# Interface edits in a minibinder against a Panacea domain protein

The starting design was an 81-residue helical minibinder that lay with its second helix across its target, the antitoxin SocA-like Panacea domain-containing protein of Mycoplasmopsis pullorum. All structures and binding changes were computed from predicted interfaces rather than measured.

Target sequence: MMTLREVSYSFQDLSIKLYDTKITLKKLSYLTYFYVKSYVLDYDLWPFPVAMKMNVDDFVITKLKSFYGLDNARRFKIKDPIEMKRVYSIFEEYGLWTEEALLEEIRREPWYTKISHLKSTNGLYYHVSKFDIKNALESQSTPEEIVPLYFIDDDEYTY

Starting design: SLEEELKEFTLEELEDYLKRDQFYLVLHTGNIERFKAESDPESEEDRETLKILENGAGTIETIIVELKKAIPEKIIEDANQ

In silico complex, binder last:
Amino acid sequence: MMTLREVSYSFQDLSIKLYDTKITLKKLSYLTYFYVKSYVLDYDLWPFPVAMKMNVDDFVITKLKSFYGLDNARRFKIKDPIEMKRVYSIFEEYGLWTEEALLEEIRREPWYTKISHLKSTNGLYYHVSKFDIKNALESQSTPEEIVPLYFIDDDEYTY
Amino acid sequence: SLEEELKEFTLEELEDYLKRDQFYLVLHTGNIERFKAESDPESEEDRETLKILENGAGTIETIIVELKKAIPEKIIEDANQ
Repeated sequence: MMTLREVSYSFQDLSIKLYDTKITLKKLSYLTYFYVKSYVLDYDLWPFPVAMKMNVDDFVITKLKSFYGLDNARRFKIKDPIEMKRVYSIFEEYGLWTEEALLEEIRREPWYTKISHLKSTNGLYYHVSKFDIKNALESQSTPEEIVPLYFIDDDEYTY
Repeated sequence: SLEEELKEFTLEELEDYLKRDQFYLVLHTGNIERFKAESDPESEEDRETLKILENGAGTIETIIVELKKAIPEKIIEDANQ
């Protein structure tokens, strides 16, 4: 298994080595979403403790901010070749995409229909669940449905 | 320089980086082969993408060469301690 930090640094390491490009915090959040989605679809489990939050403006993984920009690539080892292959597979498909294209791809998720009709959430976010990822048809809602929204620092996700 | 930076690594770190970059190269080479099989050689966009992919493989190959040089030197250095 790999931690959120290890996945994050692996994306950065790949981008620098393969494309001579440093990934922004936003793009890192977007790539990490697709990693988590891939893992959940395969195993029906979270790969690590992660809180993924979405509104009409952006997608955020708040925890990434706590270690973004730290140079820890030297200290992290490949512990799980299967998950490193998953990281590379996500990077192969999405690594050259722009931030805007990645965010639009996240907006195509079936669960985004729960909030897509809102013009503003006044700083509130929808928490993306494992259920949202796994059960696309059951994740759909009508615009009239009440969807719980939270401030970005509320209800820190734990397993 | 890369050679100078690698001198500050421990033997364990050098071996871990070599394994990591060799693994990256295997995966990236597979990606290049798939891209070549599916791409249009007359497409300017596809030619530019292939160039980017091949440059990345070259960068990793260069790093692997330097790691393979540094490891025997570190073994000798550690044995003399």

The beginning of helix 2 and the preceding loop faced the target's basic Arg74 and Lys77. The helix then crossed target Leu14, Leu18, Pro81 and Met84 to reach Tyr88 and Glu92, while helix 3 rested against target Lys17, Leu18 and Tyr19. Each mutant was made from the best design so far.

## I52Y

Binder Ile52, in helix 3, lay against target Tyr19. With tyrosine there, the mutant underperformed in silico and was dropped. Tyr52 kept that contact and added target Leu96, so its contacts did not explain the loss.

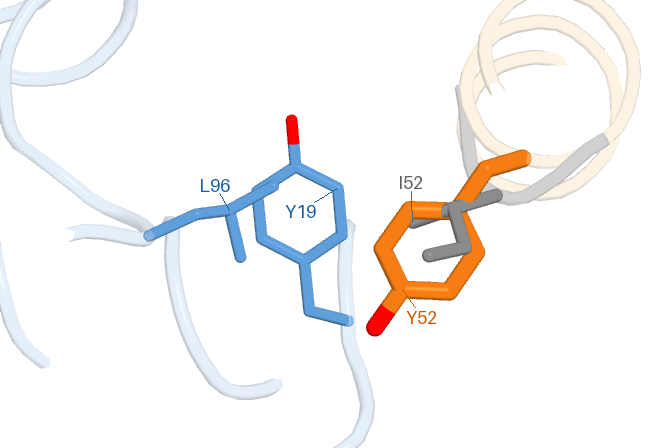
I52Y beside target Tyr19 and Leu96, with the old side chain gray, the new one orange and target residues blue. Each close-up shows one of several predicted models, with close polar atoms joined by dashes; some don't hold up in repeat predictions, and the text doesn't count them.

## D21L and I63L

Binder Asp21 formed a salt bridge with target Lys17, close to the like-charged target Asp13, and binder Ile63 touched the same lysine. Two leucines were predicted to destabilize the complex greatly and were discarded. No reliable pose emerged. Losing the salt bridge may have contributed, but neither edit was tested alone.

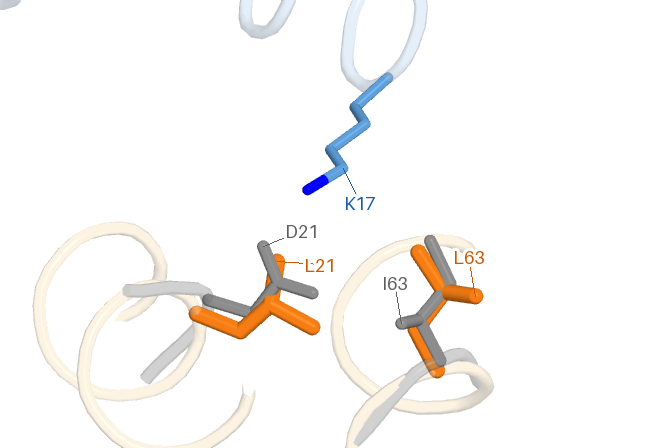
D21L and I63L laid onto the earlier pose, beside target Lys17.

## E13M and F23R

Binder Glu13 touched target Arg74, while binder Phe23 covered target Pro81, Met84 and Lys85. This mutant underperformed severely in silico and was dropped. Its placement was uncertain. One possible cause was arginine bringing positive charge to a largely nonpolar patch beside a lysine.

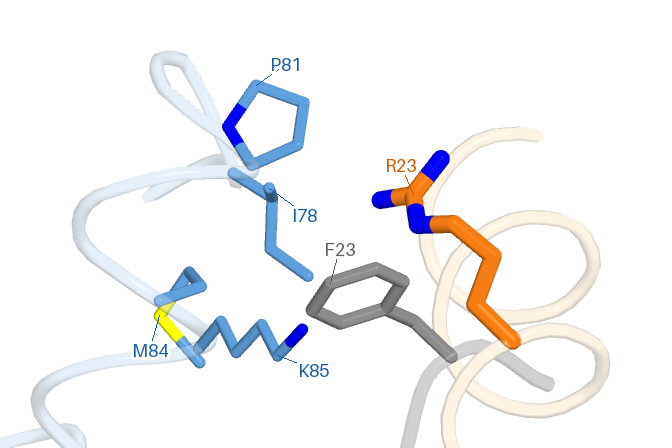
F23R laid onto the earlier pose, with target Ile78, Pro81, Met84 and Lys85.

## N31V

Binder Asn31 lay against target Tyr88 and Glu92, hydrogen-bonding to the tyrosine. Valine was predicted to destabilize the complex strongly and was not kept. Val31 touched both neighbors but lost the hydrogen bond, and its short, branched side chain probably offered little in exchange.

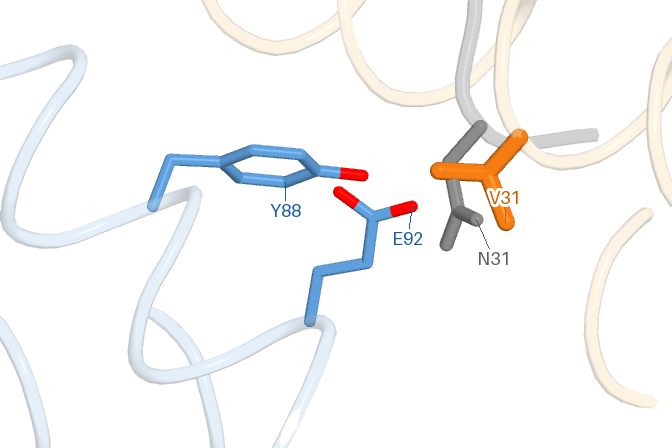
N31V beside target Tyr88 and Glu92.

## E13D

This edit shortened binder Glu13, which rested on target Arg74. Predicted stability was essentially unchanged, and the starting design remained the best so far. The aspartate formed a salt bridge with target Lys77 instead, apparently an even trade between basic neighbors.

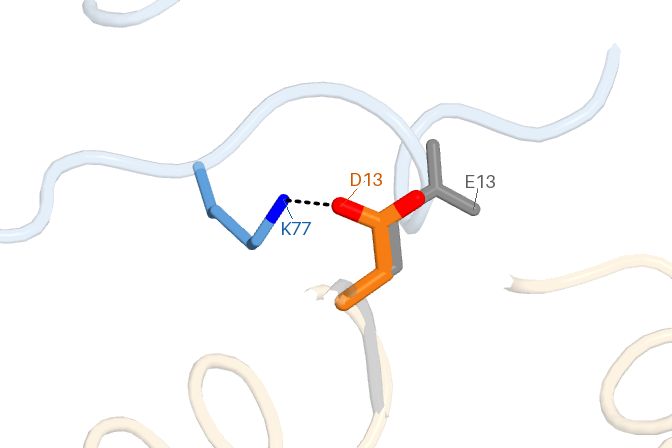
E13D beside target Lys77, with the old binder laid onto the new pose.

## F9W

Binder Phe9, in the loop before helix 2, leaned on target Arg74. The tryptophan mutant outperformed the start in silico and became the best design so far. Trp9 kept the same partner, and its larger, electron-rich ring plausibly offered the arginine a better surface.

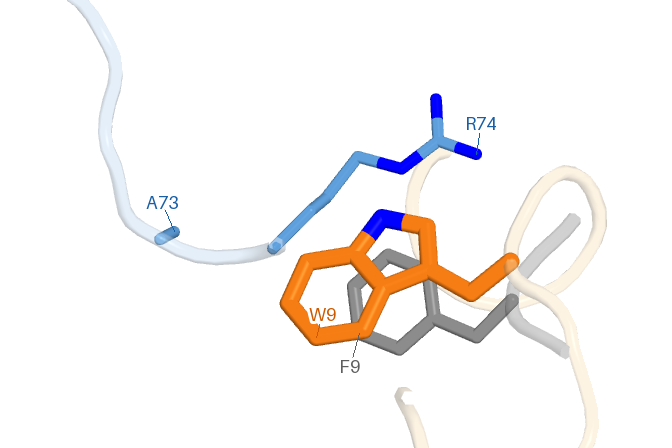
F9W beside target Ala73 and Arg74.

## E13Y and H28W

Binder Glu13 now formed a salt bridge with target Arg74, and binder His28 touched target Leu18 and Tyr88, hydrogen-bonding to the latter. A large destabilization was predicted, and both edits were discarded. The mutant could not be placed reliably. A lost charge pair or crowding by tryptophan could have been responsible.

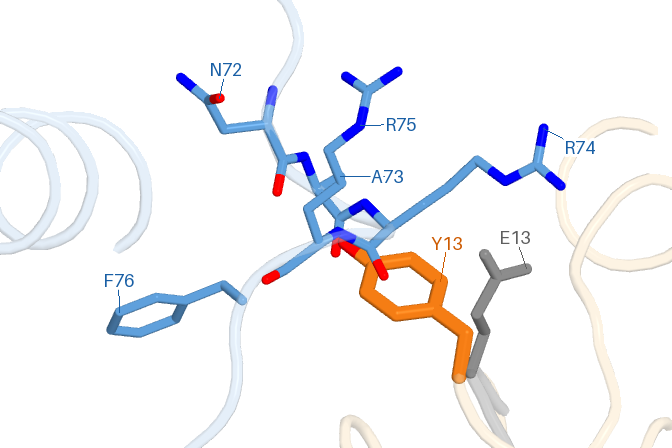
E13Y laid onto the earlier pose, beside target Asn72 through Phe76.

## Y24I and N31F

Binder Tyr24 sat on target Leu14 and Met84, while binder Asn31 still met target Glu92 and hydrogen-bonded to Tyr88. Together, the edits were predicted to stabilize the complex, and both were carried forward. Ile24 kept both nonpolar partners, and Phe31 lay against target Glu92, giving up the hydrogen bond. Isoleucine may have fitted more neatly, or the ring may have supplied surface that valine lacked; their contributions were not separated.

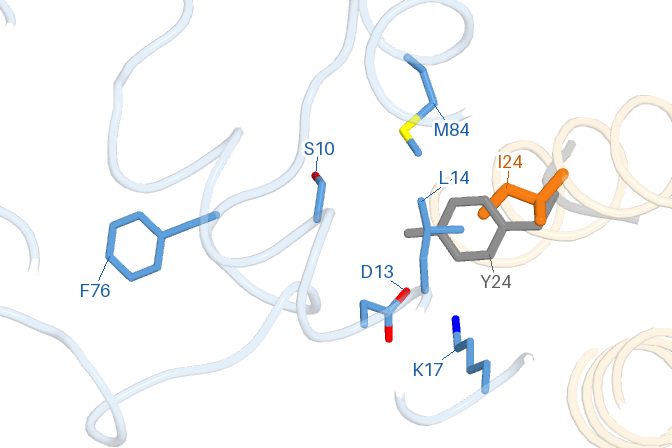
Y24I among target residues including Leu14, Phe76 and Met84.

## R20I and D21E

Binder Arg20 hydrogen-bonded to target Ser10 and paired with target Asp13, but sat near the like-charged target Lys17. Binder Asp21 paired with that lysine. The mutant outperformed its parent in silico and became the best design so far.

The pose shifted, and Ile20 settled on target Lys79, Pro81 and Met84. Glu21, though still near target Asp13, bridged target Lys17 and Lys77. Binder Leu2 and Glu5 gained contacts with target Arg74, and binder Trp9 with target Arg75, while binder Glu8 and Glu13 let go of Arg74. Nonpolar packing and a longer acidic reach may both have helped.

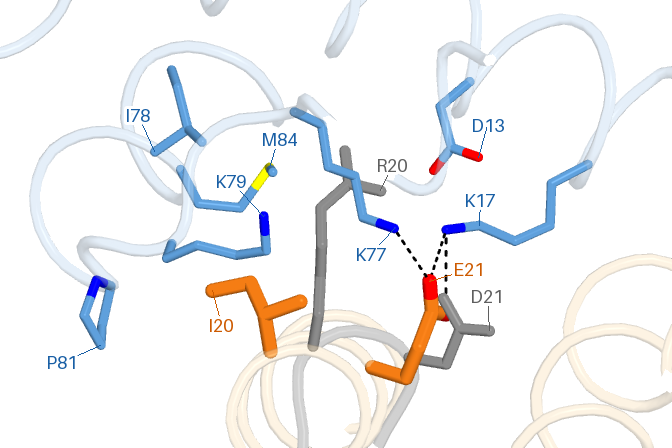
R20I and D21E with target residues including Asp13, Lys17, Lys77, Lys79, Pro81 and Met84.

## I20W and H28R

Binder Ile20 contacted target Lys79, Pro81 and Met84, and binder His28 met target Leu18 and Tyr88. In silico, the mutant underperformed by a wide margin and was dropped. Trp20 touched target Ser10, Leu14, Lys77 and Met84 and hydrogen-bonded to Asp13. However, Arg28 lost target Tyr88, and binder Glu21 lost its bridge to target Lys77, which perhaps outweighed those gains.

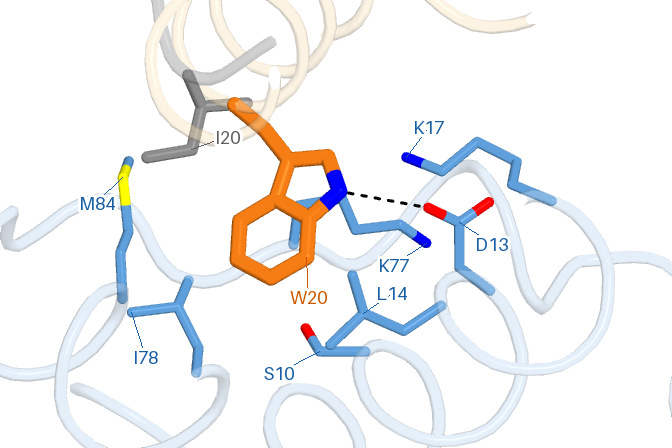
I20W among target residues including Ser10, Asp13, Leu14, Lys77 and Met84.

## W9F

Binder Trp9 spanned target Arg74 and Arg75. Restoring phenylalanine was predicted to destabilize the complex, so tryptophan stayed. The smaller ring reached only Arg75, again suggesting that aromatic area mattered here.

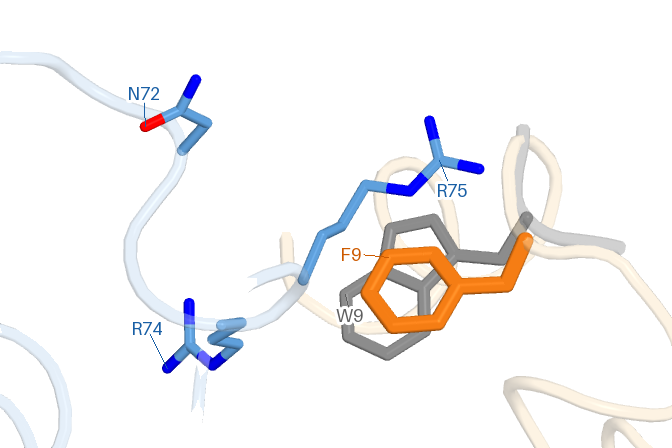
W9F beside target Asn72, Arg74 and Arg75.

## I20W and F31Y

Binder Ile20 occupied the patch around target Pro81, and binder Phe31 now touched both target Tyr88 and Glu92. The mutant underperformed in silico and was set aside. Tyr31 kept both partners. Trp20 spread as far as target Val87, but binder Glu21 again lost target Lys77, and binder Ile24 lost target Met84. Both losses occurred in each Trp20 mutant, suggesting that the bulky ring disturbed its neighbors.

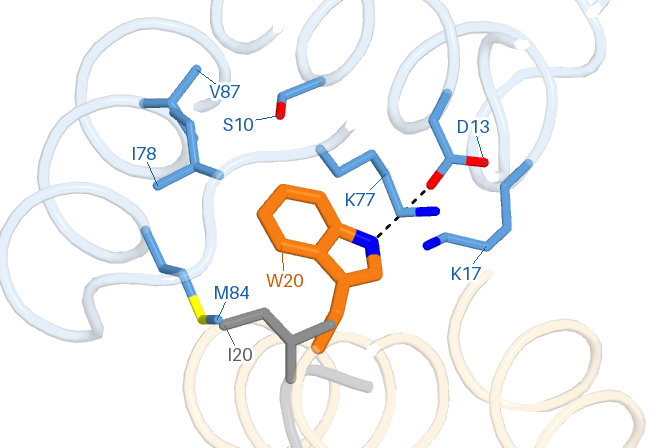
I20W among target residues including Asp13, Lys77, Met84 and Val87.

## W9E and H28Q

Binder Trp9 lay on the target's arginine pair, and binder His28 on target Leu18 and Tyr88. These edits were predicted to destabilize the complex severely and were discarded. Glu9 only grazed target Lys77, whereas Gln28 still touched target Leu18 and hydrogen-bonded to Tyr88. The missing tryptophan ring was a likely cause, although glutamine may have shared the cost.

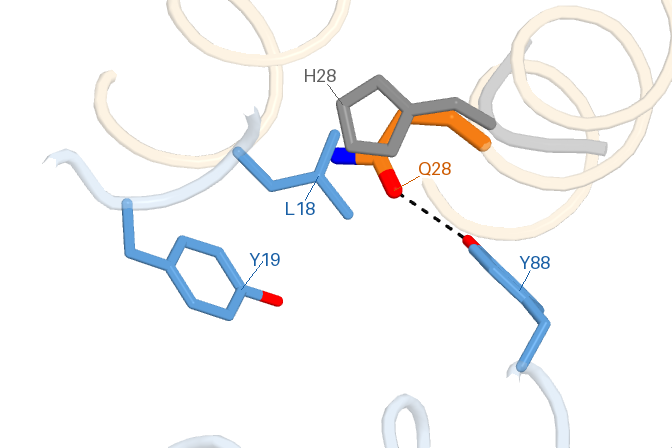
H28Q beside target Leu18, Tyr19 and Tyr88.

## Y17N and R34Y

Binder Tyr17 rested on target Arg74 and Lys77, and binder Arg34 formed a salt bridge with target Glu92. The mutant roughly matched the best design so far in silico and was not adopted. Asn17 hydrogen-bonded to target Lys77 and the Arg75 backbone and touched Lys79, while Tyr34 found no lasting partner. Gains and losses may have cancelled, or neither position mattered much.

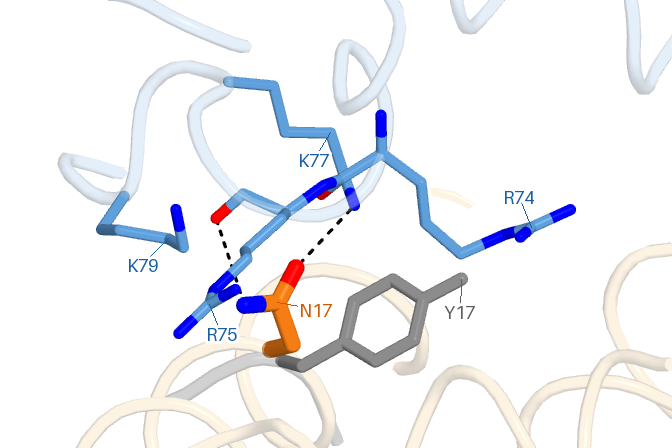
Y17N with target Arg74, Arg75, Lys77 and Lys79.

## E8D and Y17F

Binder Glu8 only brushed target Arg75, while binder Tyr17 lay against target Arg74 and Lys77. Little change in stability was predicted, and neither edit was kept. Asp8 made a backbone hydrogen bond with target Arg75. Phe17 retained both partners, suggesting that the hydroxyl was dispensable.

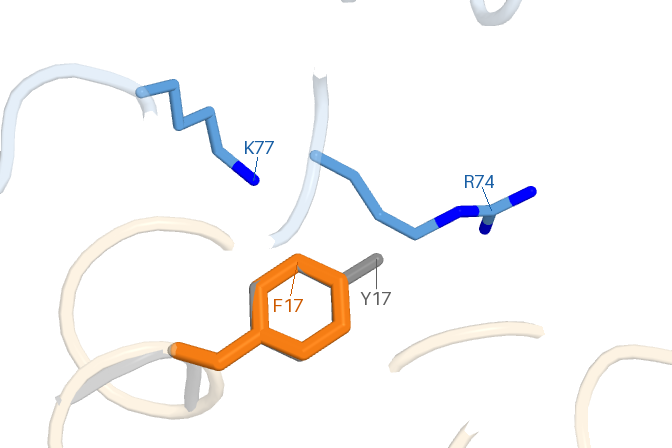
Y17F beside target Arg74 and Lys77.

## W9G and H28F

Binder Trp9 covered target Arg74 and Arg75, and binder His28 touched target Leu18 and hydrogen-bonded to Tyr88. The mutant underperformed heavily in silico and was dropped. In a shifted pose, Gly9 made no persistent contact, Phe28 met target Leu18 and Tyr19 but left Tyr88, and binder Glu5 and Glu13 lost their bridges to the arginines. Either edit could have loosened the modelled interface.

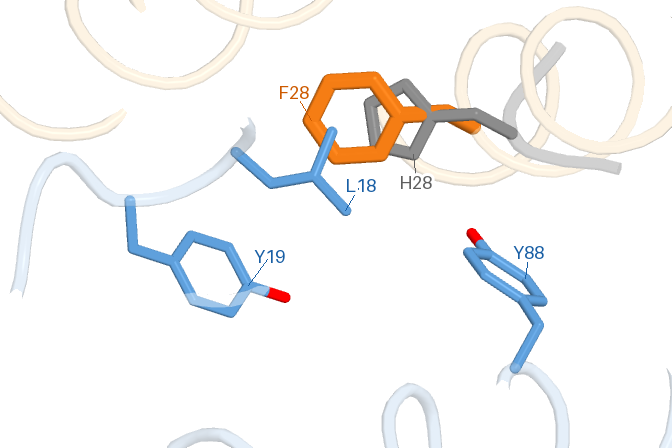
H28F beside target Leu18, Tyr19 and Tyr88.

## The design with F9W, R20I, D21E, Y24I and N31F

The best design overall carried these five edits. It far outperformed the start in silico, with a confidently predicted interface.

Final design: SLEEELKEWTLEELEDYLKIEQFILVLHTGFIERFKAESDPESEEDRETLKILENGAGTIETIIVELKKAIPEKIIEDANQ

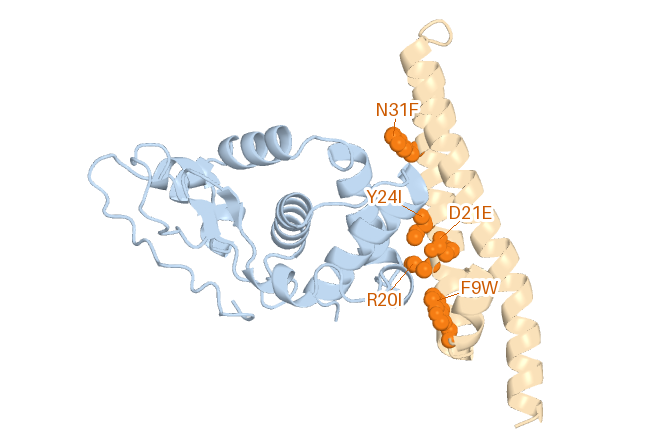
The final complex, with the target pale blue, the binder pale orange and side chains that differ from the start as orange spheres.

The predictions favored a broad aromatic ring at binder position 9 against target Arg74 and Arg75, the only gain traced to a single edit. Along helix 2, they favored isoleucine at 20 near target Pro81 together with glutamate at 21 between target Lys17 and Lys77. They also favored isoleucine at 24 on target Leu14 and Met84 together with phenylalanine at 31 beside target Tyr88 and Glu92.

Binder Phe23 and His28 appeared worth preserving, the histidine for combining packing with a hydrogen bond to target Tyr88, although both were changed only alongside other edits. Binder positions 8, 17 and 34 tolerated the paired edits tried, and position 13 accepted either acid. The predictions argued against smaller residues at 9, valine at 31 and tyrosine at 52 and, less certainly, against tryptophan at 20 or removing the negative charge at 13 or 21.